# A nanobody against ribosome hibernation promoting factor

The surface this nanobody covers combines a nonpolar patch, a loop carrying neighbouring aspartates, and another loop that begins with a glutamate. It belongs to ribosome hibernation promoting factor from Planctomycetota. Nothing here rests on binding measurements: every structure and every outcome is predicted.

Target sequence: MRIDVVGLKFELTDAIREYAESKSEKLTRYFDRTQMITIRLSERTKRAGEFDVEIVTDVEKHENFVSTASGDDLYLTIDSAVNKMSRQLTDFKEKLKLSSHHPDAPR

Starting nanobody: EVQLVESGGGLVQPGGSLRLSCAASGFTFEYYAMSWVRQAPGKGLEWVAVISEDGGKTDYVDSVKGRFTISRDNAKKSLYLQMNSLRAEDTAVYYCARNSPYRPPLRGGGYRVRGQGTLVTVSS

This is the structural model for those sequences.
């Protein structure tokens, strides 16, 4: 399982990369079908000091899960996006347990 | 909402001292390098000093080295600038600025996230 952190139009510091990787590591423990997590970070072009975070999680035999968050503190915005993704993965895992003959993505 | 509020400016004679303070709120202060920047009358913004997130690294523009000391208190979410041996050319509005999180904590940080400033006048 792989975590990839990408800064859009800027070069990441080690501190940002390590923070994003550390916070996302929990997602791999929620669901063992997770194959890759991509975290995209950007600062809004027209609103300096405002950030967007997008997380895309590849899961075996399922459409990718996507979470987004925005805010004026990059670290809190990363936290928010990770929490949203954690909820999506947890919900999907629970639906698999309840509906084993319907392995497609739940609604 | 990010807020930065500077205080401690005033009128001082050459050779005097001032201590500027900046109260930060609305963000995780301890995760950001912080800077002081200044704008002299009729001039553009000049970077003055930077301090790393944990306070362990600092840097200064050459004209203030040995006279100014940047410091921070992460528990109080506060940034400080101790200015000693002030000169007429130090006269400016001083701004507290949060550096961009994706740049090195020394020099070259963004200045777009800053407060309203505090005026320092050094005059006989």
């Amino acid at each position: 399982m792989r975590i990839d952190v990408v800064g859009l139009k800027f070069e990441l510091t080690d501190a940002i990369r390590e923070y994003a990787e550390s916070k996302s590591e929990k997602l791999t423990r929620y669901f063992d079908r997770t194959q890759m997590i991509t975290i995209r970070l950007s600062e809004r072009t027209k609103r300096a000091g405002e950030f967007d975070v997008e997380i895309v999680t590849d899961v075996e035999k399922h459409e990718n899960f996507v979470s987004t968050a925005s805010g004026d503190d990059l670290y809190l915005t990363i936290d928010s996006a990770v929490n949203k993704m954690s909820r999506q993965l947890t919900d999907f895992k629970e639906k698999l347990k309840l509906s084993s003959h319907h392995p497609d993505a739940p609604r | 909402e990010v807020q930065l509020v500077e205080s401690g400016g005033g009128l001082v004679q050459p050779g005097g001292s001032l201590r500027l303070s900046c109260a930060a709120s609305g963000f995780t202060f301890e995760y950001y390098a912080m800077s002081w920047v200044r704008q002299a009358p009729g001039k553009g913004l000049e970077w003055v000093a930077v301090i790393s997130e944990d306070g362990g690294k600092t840097d200064y523009v050459d004209s203030v080295k040995g006279r100014f000391t940047i410091s921070r208190d992460n528990a109080k979410k506060s940034l400080y600038l101790q200015m000693n041996s002030l000169r007429a050319e130090d006269t400016a509005v001083y701004y507290c600025a949060r550096n961009s999180p994706y740049r090195p904590p020394l020099r070259g940080g963004g200045y777009r996230v800053r407060g309203q400033g505090t005026l320092v006048t050094v005059s006989s």

Numbering is sequential along each chain and follows no antibody scheme. Each step makes replacements in the incumbent, the best design so far, and is ranked against it. The replacements lie in CDR1 and CDR3, the binder's first and third binding loops.

## The target's aspartate loop

Step 1. Judged against the incumbent, Thr28Lys + Tyr32Lys is predicted to bind far more weakly. Both original CDR1 residues hydrogen-bond to target Asp73. Binder Thr28 also rests against target Leu76, while binder Tyr32 lies against target Tyr75 and bonds to the backbone of target Leu74. The variant has no reliable bound pose. Lysine might seem a natural partner for aspartate, but long, flexible chains probably cannot reproduce this close fit.

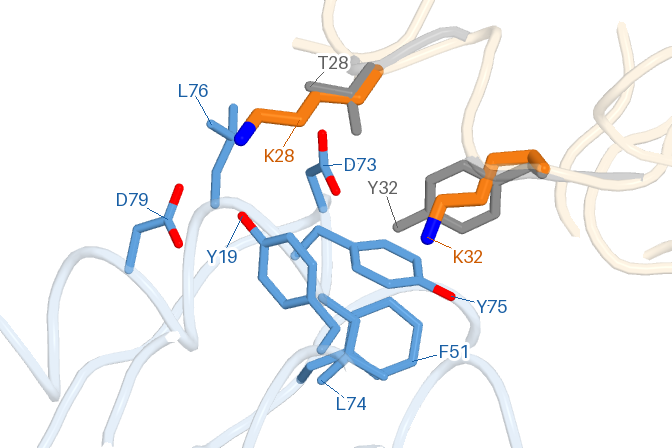
Thr28Lys + Tyr32Lys, laid onto the earlier pose near target Asp73, Tyr75 and Leu76, with old side chains gray, new ones orange and target residues blue. Only one of the repeated predictions is pictured each time, with dashes for its possible hydrogen bonds; the text follows the consensus of the predictions, so the two can differ.

Step 2. The computed outcome of Arg98Gly + Arg103Tyr is a large loss. In CDR3, Arg98 hydrogen-bonds to the backbone of target Asp72, whereas Arg103 only grazes target Thr13. The variant cannot be placed with confidence. Glycine has no side chain to supply that bond, making it the likelier cause, although the replacements are not tested separately.

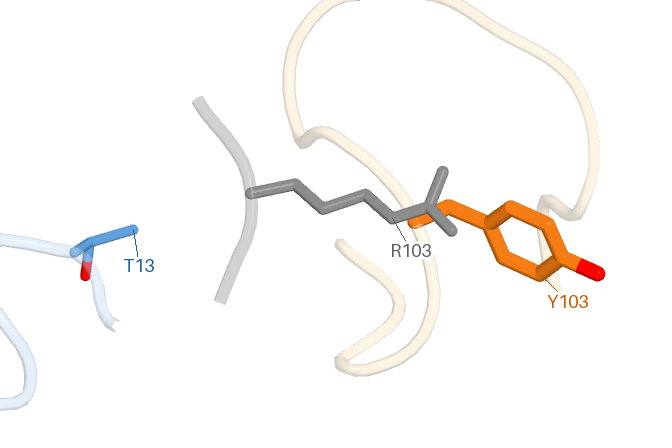
Arg103Tyr, laid onto the earlier pose beside target Thr13.

## CDR3 and the nonpolar patch

Step 3. Gly26Ser + Pro101Leu makes the nanobody a much poorer predicted binder. Gly26 in CDR1 just brushes target Asp72, while Pro101 in CDR3 sits against target Phe51 and Leu74. No dependable pose emerges afterwards. Leucine is also nonpolar, so proline's compact shape or its restraint of the backbone may matter, though the serine could contribute too.

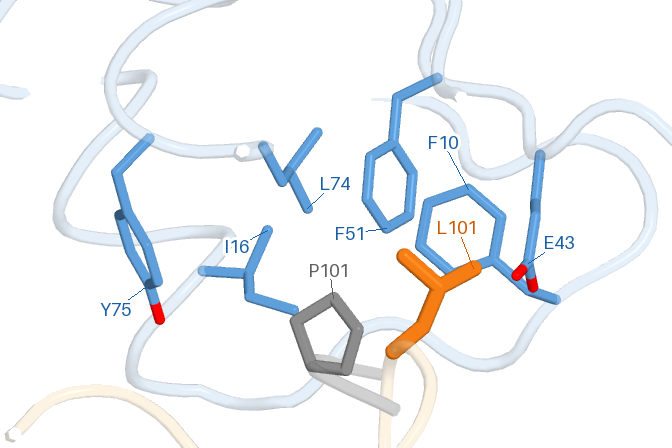
Pro101Leu near target Phe51, Leu74 and Tyr75.

Step 4. For Arg98His + Tyr102Arg, the modelled interface binds far worse. In the incumbent, Tyr102 contacts target Phe10 and hydrogen-bonds to target Glu43. The variant's position is uncertain, so its contacts are unknown. Arginine would bring charge to a largely nonpolar neighbourhood, and histidine may be too short to preserve the bond from binder Arg98 to target Asp72.

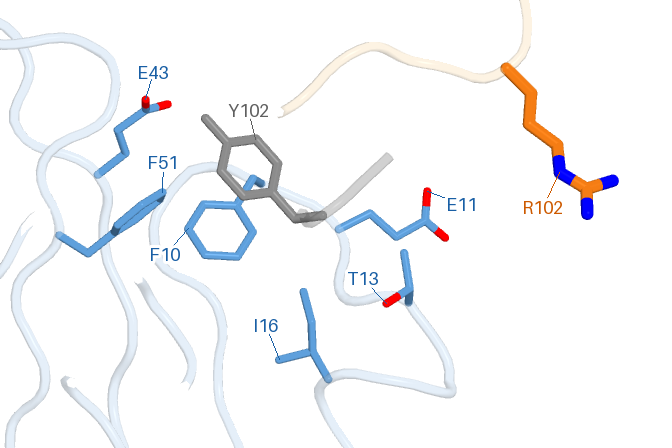
Tyr102Arg, laid onto the earlier pose near target Phe10, Glu43 and Phe51.

Step 5. The predicted binding call for Tyr102Phe + Arg112Gly is a gain. Binder Phe102 still touches target Phe10 and Glu43, and now also meets target Leu12, Ile16, Leu41, Ser42, Phe51 and Leu74. Losing the hydroxyl apparently lets the ring settle into a nonpolar pocket. Target Glu43 loses its hydrogen bond from the tyrosine but gains one from binder Ser100. Binder Arg112 leans on target Ala48, which Gly112 scarcely reaches. The ring offers the clearer explanation, but credit belongs to the pair, and both replacements carry forward.

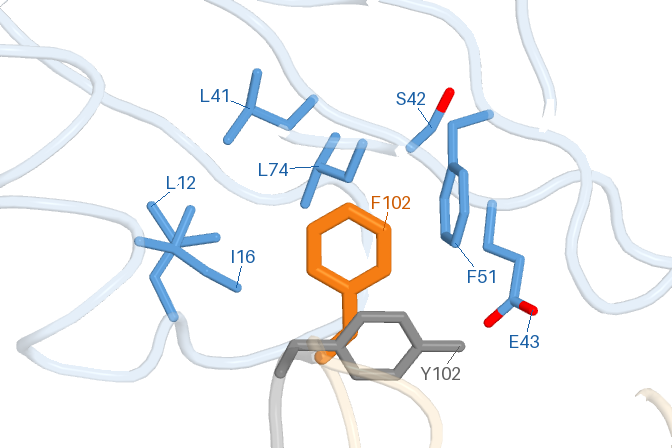
Tyr102Phe among target Leu12, Ile16, Leu41, Phe51 and Leu74.

Step 6. Judged against the incumbent, Phe102Tyr + Arg103Pro confers greatly diminished predicted binding. Binder Phe102 fills the pocket, Arg103 has no lasting contact, and the variant lacks a trustworthy pose. Burying a hydroxyl may be costly, but the starting design does adopt a pose with tyrosine here, so proline may also be distorting the loop.

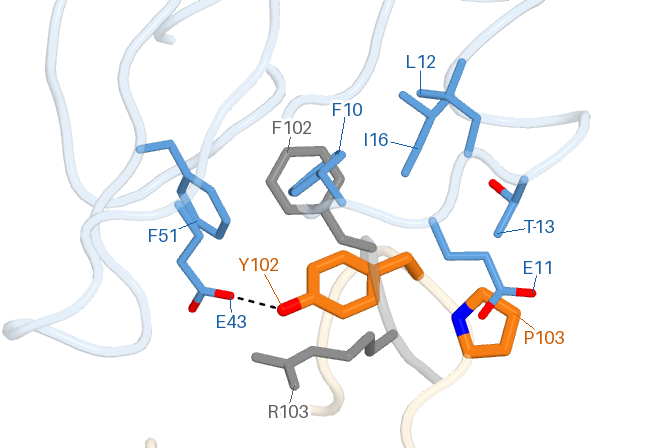
Phe102Tyr + Arg103Pro near target Phe10, Thr13, Ile16 and Glu43.

## The glutamate loop and the aromatic contacts

Step 7. The computed outcome of Phe27Gly + Gly110Arg is an improvement. Binder Gly110 has no stable partner, whereas Arg110 forms a salt bridge with target Glu43, hydrogen-bonds to the backbone of target Arg44 and Thr45, and lies against target Ala48. Binder Arg103 also gains contact with target Glu11. In CDR1, Phe27 rests on target Asp73, while Gly27 only skims that residue and target Leu76. Arginine's reach and hydrogen-bond donors plausibly outweigh the lost ring. Both replacements enter the incumbent.

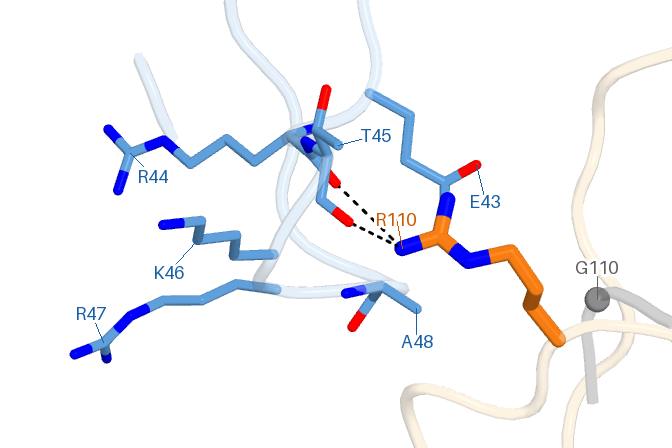
Gly110Arg beside the target loop from Glu43 to Ala48.

Step 8. Relative to the incumbent, Tyr31Val + Arg110Tyr is expected to bind much more poorly. Tyr31 in CDR1 nestles against target Tyr19 and Tyr75, which the smaller valine would struggle to span. At binder position 110, tyrosine lacks the charge for a salt bridge to target Glu43. With no convincing pose for the variant, both explanations remain inferences.

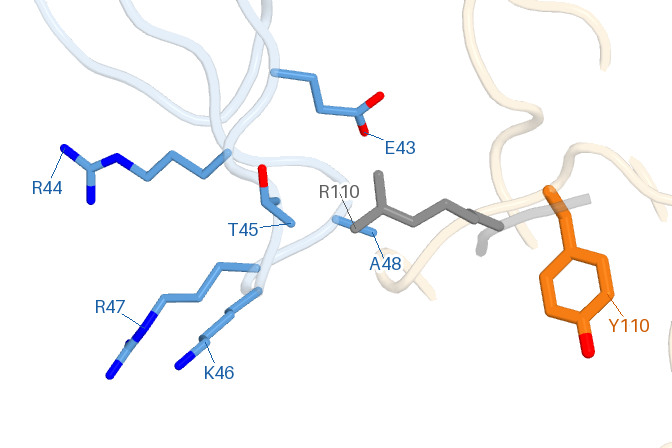
Arg110Tyr, laid onto the earlier pose near target Glu43, Arg44, Thr45 and Ala48.

Step 9. For Tyr32Gln + Phe102His, the modelled interface binds far worse. The variant finds no reliable placement. Glutamine can hydrogen-bond, but it lacks the ring that binder Tyr32 lays against target Asp73 and Tyr75. Histidine keeps a ring at binder position 102, but probably one too polar for the pocket.

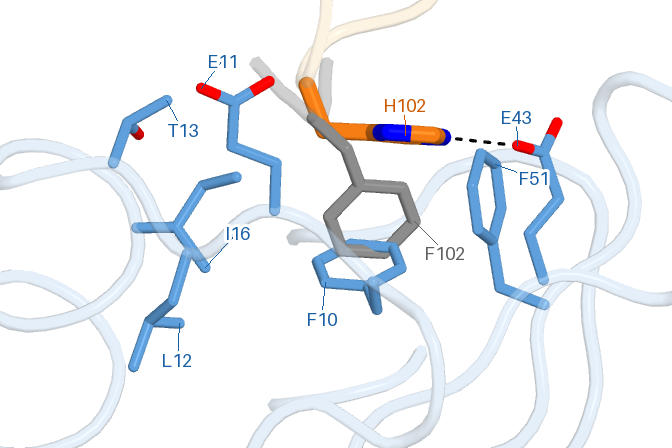
Phe102His near target Phe10, Leu12, Ile16 and Phe51.

Step 10. The predicted call for Arg98Tyr + Phe102Tyr is a large loss. The incumbent uses these positions to hold the backbone of target Asp72 and to fill the pocket, and the variant's pose is too uncertain to read. Tyrosine at 102 now accompanies a loss with a different partner replacement, which strengthens the suspicion of its hydroxyl without isolating it.

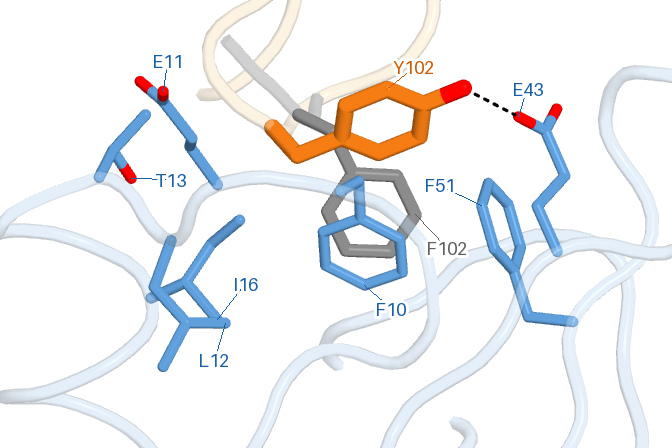
Phe102Tyr near target Phe10, Ile16, Glu43 and Phe51.

Step 11. Judged against the incumbent, Tyr31Leu + Tyr32Val sharply reduces predicted binding. Between them, these binder tyrosines cover target Tyr19, Asp73 and Tyr75, and Tyr32 hydrogen-bonds to target Asp73 and Leu74. The aliphatic pair yields no dependable pose. Nonpolar character alone seems insufficient where flat rings and a hydroxyl make the contacts.

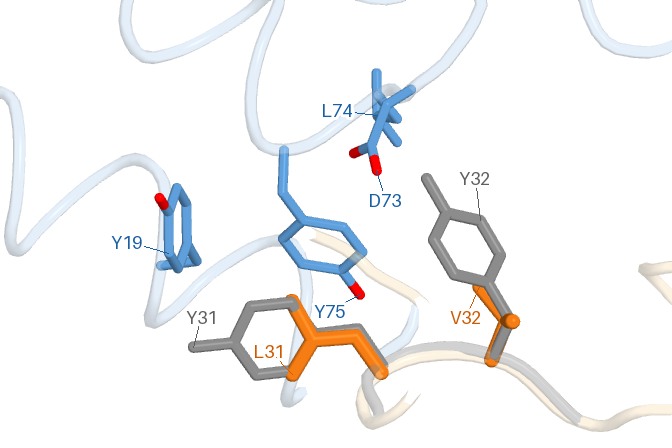
Tyr31Leu + Tyr32Val, laid onto the earlier pose near target Tyr19, Asp73, Leu74 and Tyr75.

Step 12. The computed outcome of Ser100His + Phe102His is a large loss. Binder Ser100 hydrogen-bonds to target Glu43, whereas His100 makes only glancing contact with target Glu43, Ala48 and Gly49. Binder His102 bonds to that glutamate and touches target Phe10, but gives up the rest of the pocket. The polar ring seems to prefer a polar partner to burial. Elsewhere, binder Arg103 loses target Glu11, and binder Arg110 loses target Arg44 and Ala48.

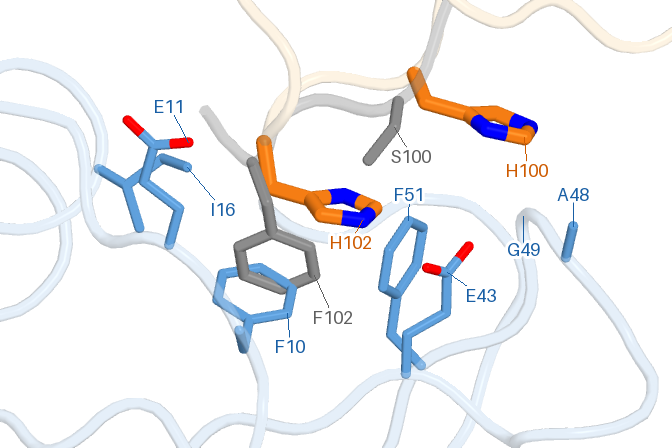
Ser100His + Phe102His near target Phe10, Glu43, Ala48 and Gly49.

## CDR1 and CDR3 across the site

Step 13. Gly27Tyr + Pro105Phe makes the nanobody a better predicted binder. Tyr27 restores a ring against target Asp73, while neither residue at binder position 105 keeps steady contact. Binder Pro104 gains target Thr13, but binder Arg103 loses target Glu11, and binder Arg110 loses its salt bridge to target Glu43 and its bond to target Arg44. These mixed changes do not fully explain the gain. Both replacements carry forward.

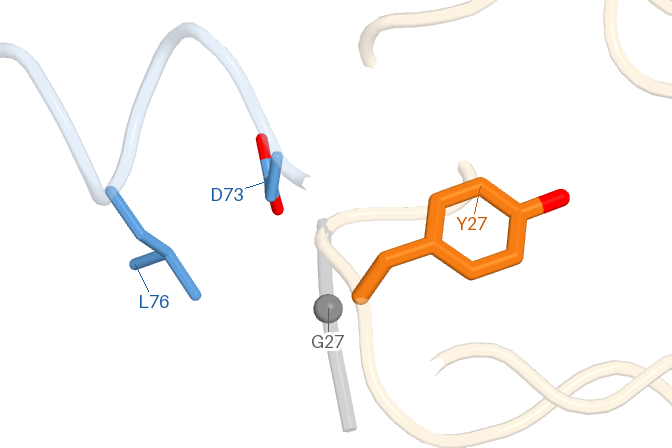
Gly27Tyr beside target Asp73 and Leu76.

Step 14. For Thr28Met + Arg98Thr, the modelled interface binds far worse. Binder Met28 touches target Tyr19, Tyr75 and Leu76 and keeps its backbone bond to target Asp73, but threonine's side-chain bond is gone. Binder Arg98, which now bonds to the backbone of target Gly49 and Asp72, gives way to a threonine with no lasting contact. The added nonpolar contact apparently cannot repay the lost hydrogen bonds.

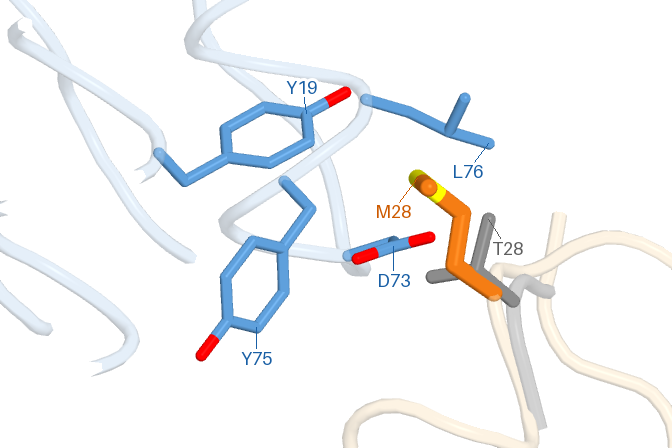
Thr28Met near target Tyr19, Asp73, Tyr75 and Leu76.

Step 15. The predicted call for Arg98Tyr + Phe102Thr is a large loss. Binder Tyr98 keeps a bond to the backbone of target Asp72 but not Gly49. Binder Thr102 touches only target Phe10 and Glu11, probably being too small and polar to fill the pocket. Binder Pro104 also loses target Thr13, and binder Arg110 loses its bond to target Thr45.

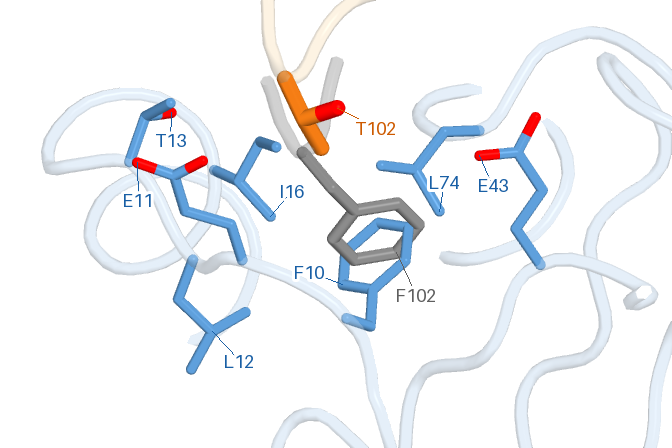
Phe102Thr near target Phe10, Glu11, Ile16 and Leu74.

Step 16. Judged against the incumbent, Tyr27Asp + Ser100Arg confers much weaker predicted binding. Binder Arg100 replaces serine's hydrogen bond to target Glu43 with a salt bridge. Binder Arg98 gains a salt bridge to target Asp73, and the backbone of binder Tyr31 bonds to target Tyr75. However, Asp27 loses the ring's contact with target Asp73, binder Thr28 loses its backbone bond there, and framework Val2 lets go of target Asp72. Repulsion between Asp27 and the target's aspartates may cost more than the new bonds supply.

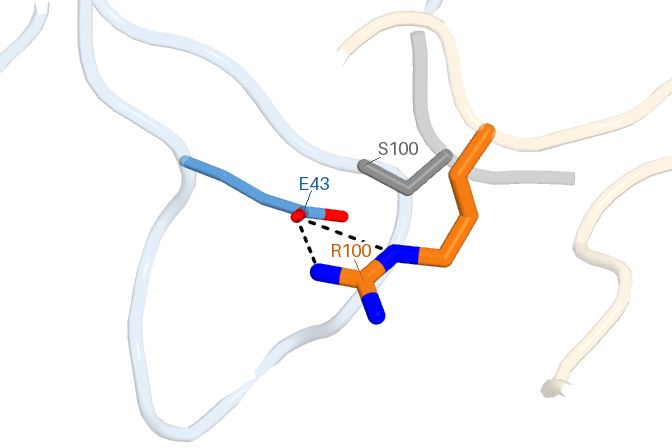
Ser100Arg beside target Glu43.

## The whole interface

The best design is the one from step 13, which differs from the start by Phe27Tyr + Tyr102Phe + Pro105Phe + Gly110Arg + Arg112Gly. It is predicted to bind far better than the start, with moderate confidence in its modelled interface.

Final nanobody: EVQLVESGGGLVQPGGSLRLSCAASGYTFEYYAMSWVRQAPGKGLEWVAVISEDGGKTDYVDSVKGRFTISRDNAKKSLYLQMNSLRAEDTAVYYCARNSPFRPFLRGGRYGVRGQGTLVTVSS

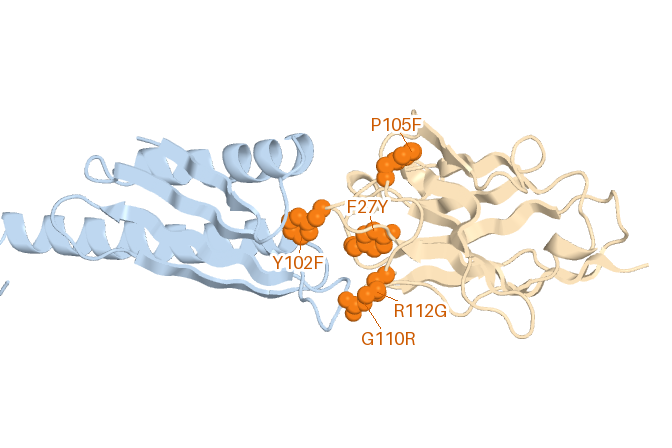
The final complex, with the target pale blue, the binder pale orange and side chains that differ from the start as orange spheres.

Because the replacements come in pairs, preferences at single positions are inferred. In CDR3, the predictions favor phenylalanine at 102 for the pocket lined by target Leu12, Ile16, Leu41, Phe51 and Leu74, with a compact proline at 101 beside it. Around this core they favor a small hydrogen-bonding serine at 100 for target Glu43, and arginines at 98 and 110 that reach the target's backbone.

Along the aspartate loop, the favored design keeps binder Val2 against target Asp72, the hydroxyls of binder Thr28 and Tyr32 on target Asp73, and binder Tyr31 against the target's tyrosines. Binder position 27 is more permissive, with tyrosine in the best design. The predictions argue against an acidic residue there, against polar or small side chains at 102, against removing the rings at 31 and 32, and against trading well-placed hydrogen bonds for extra charge or bulk.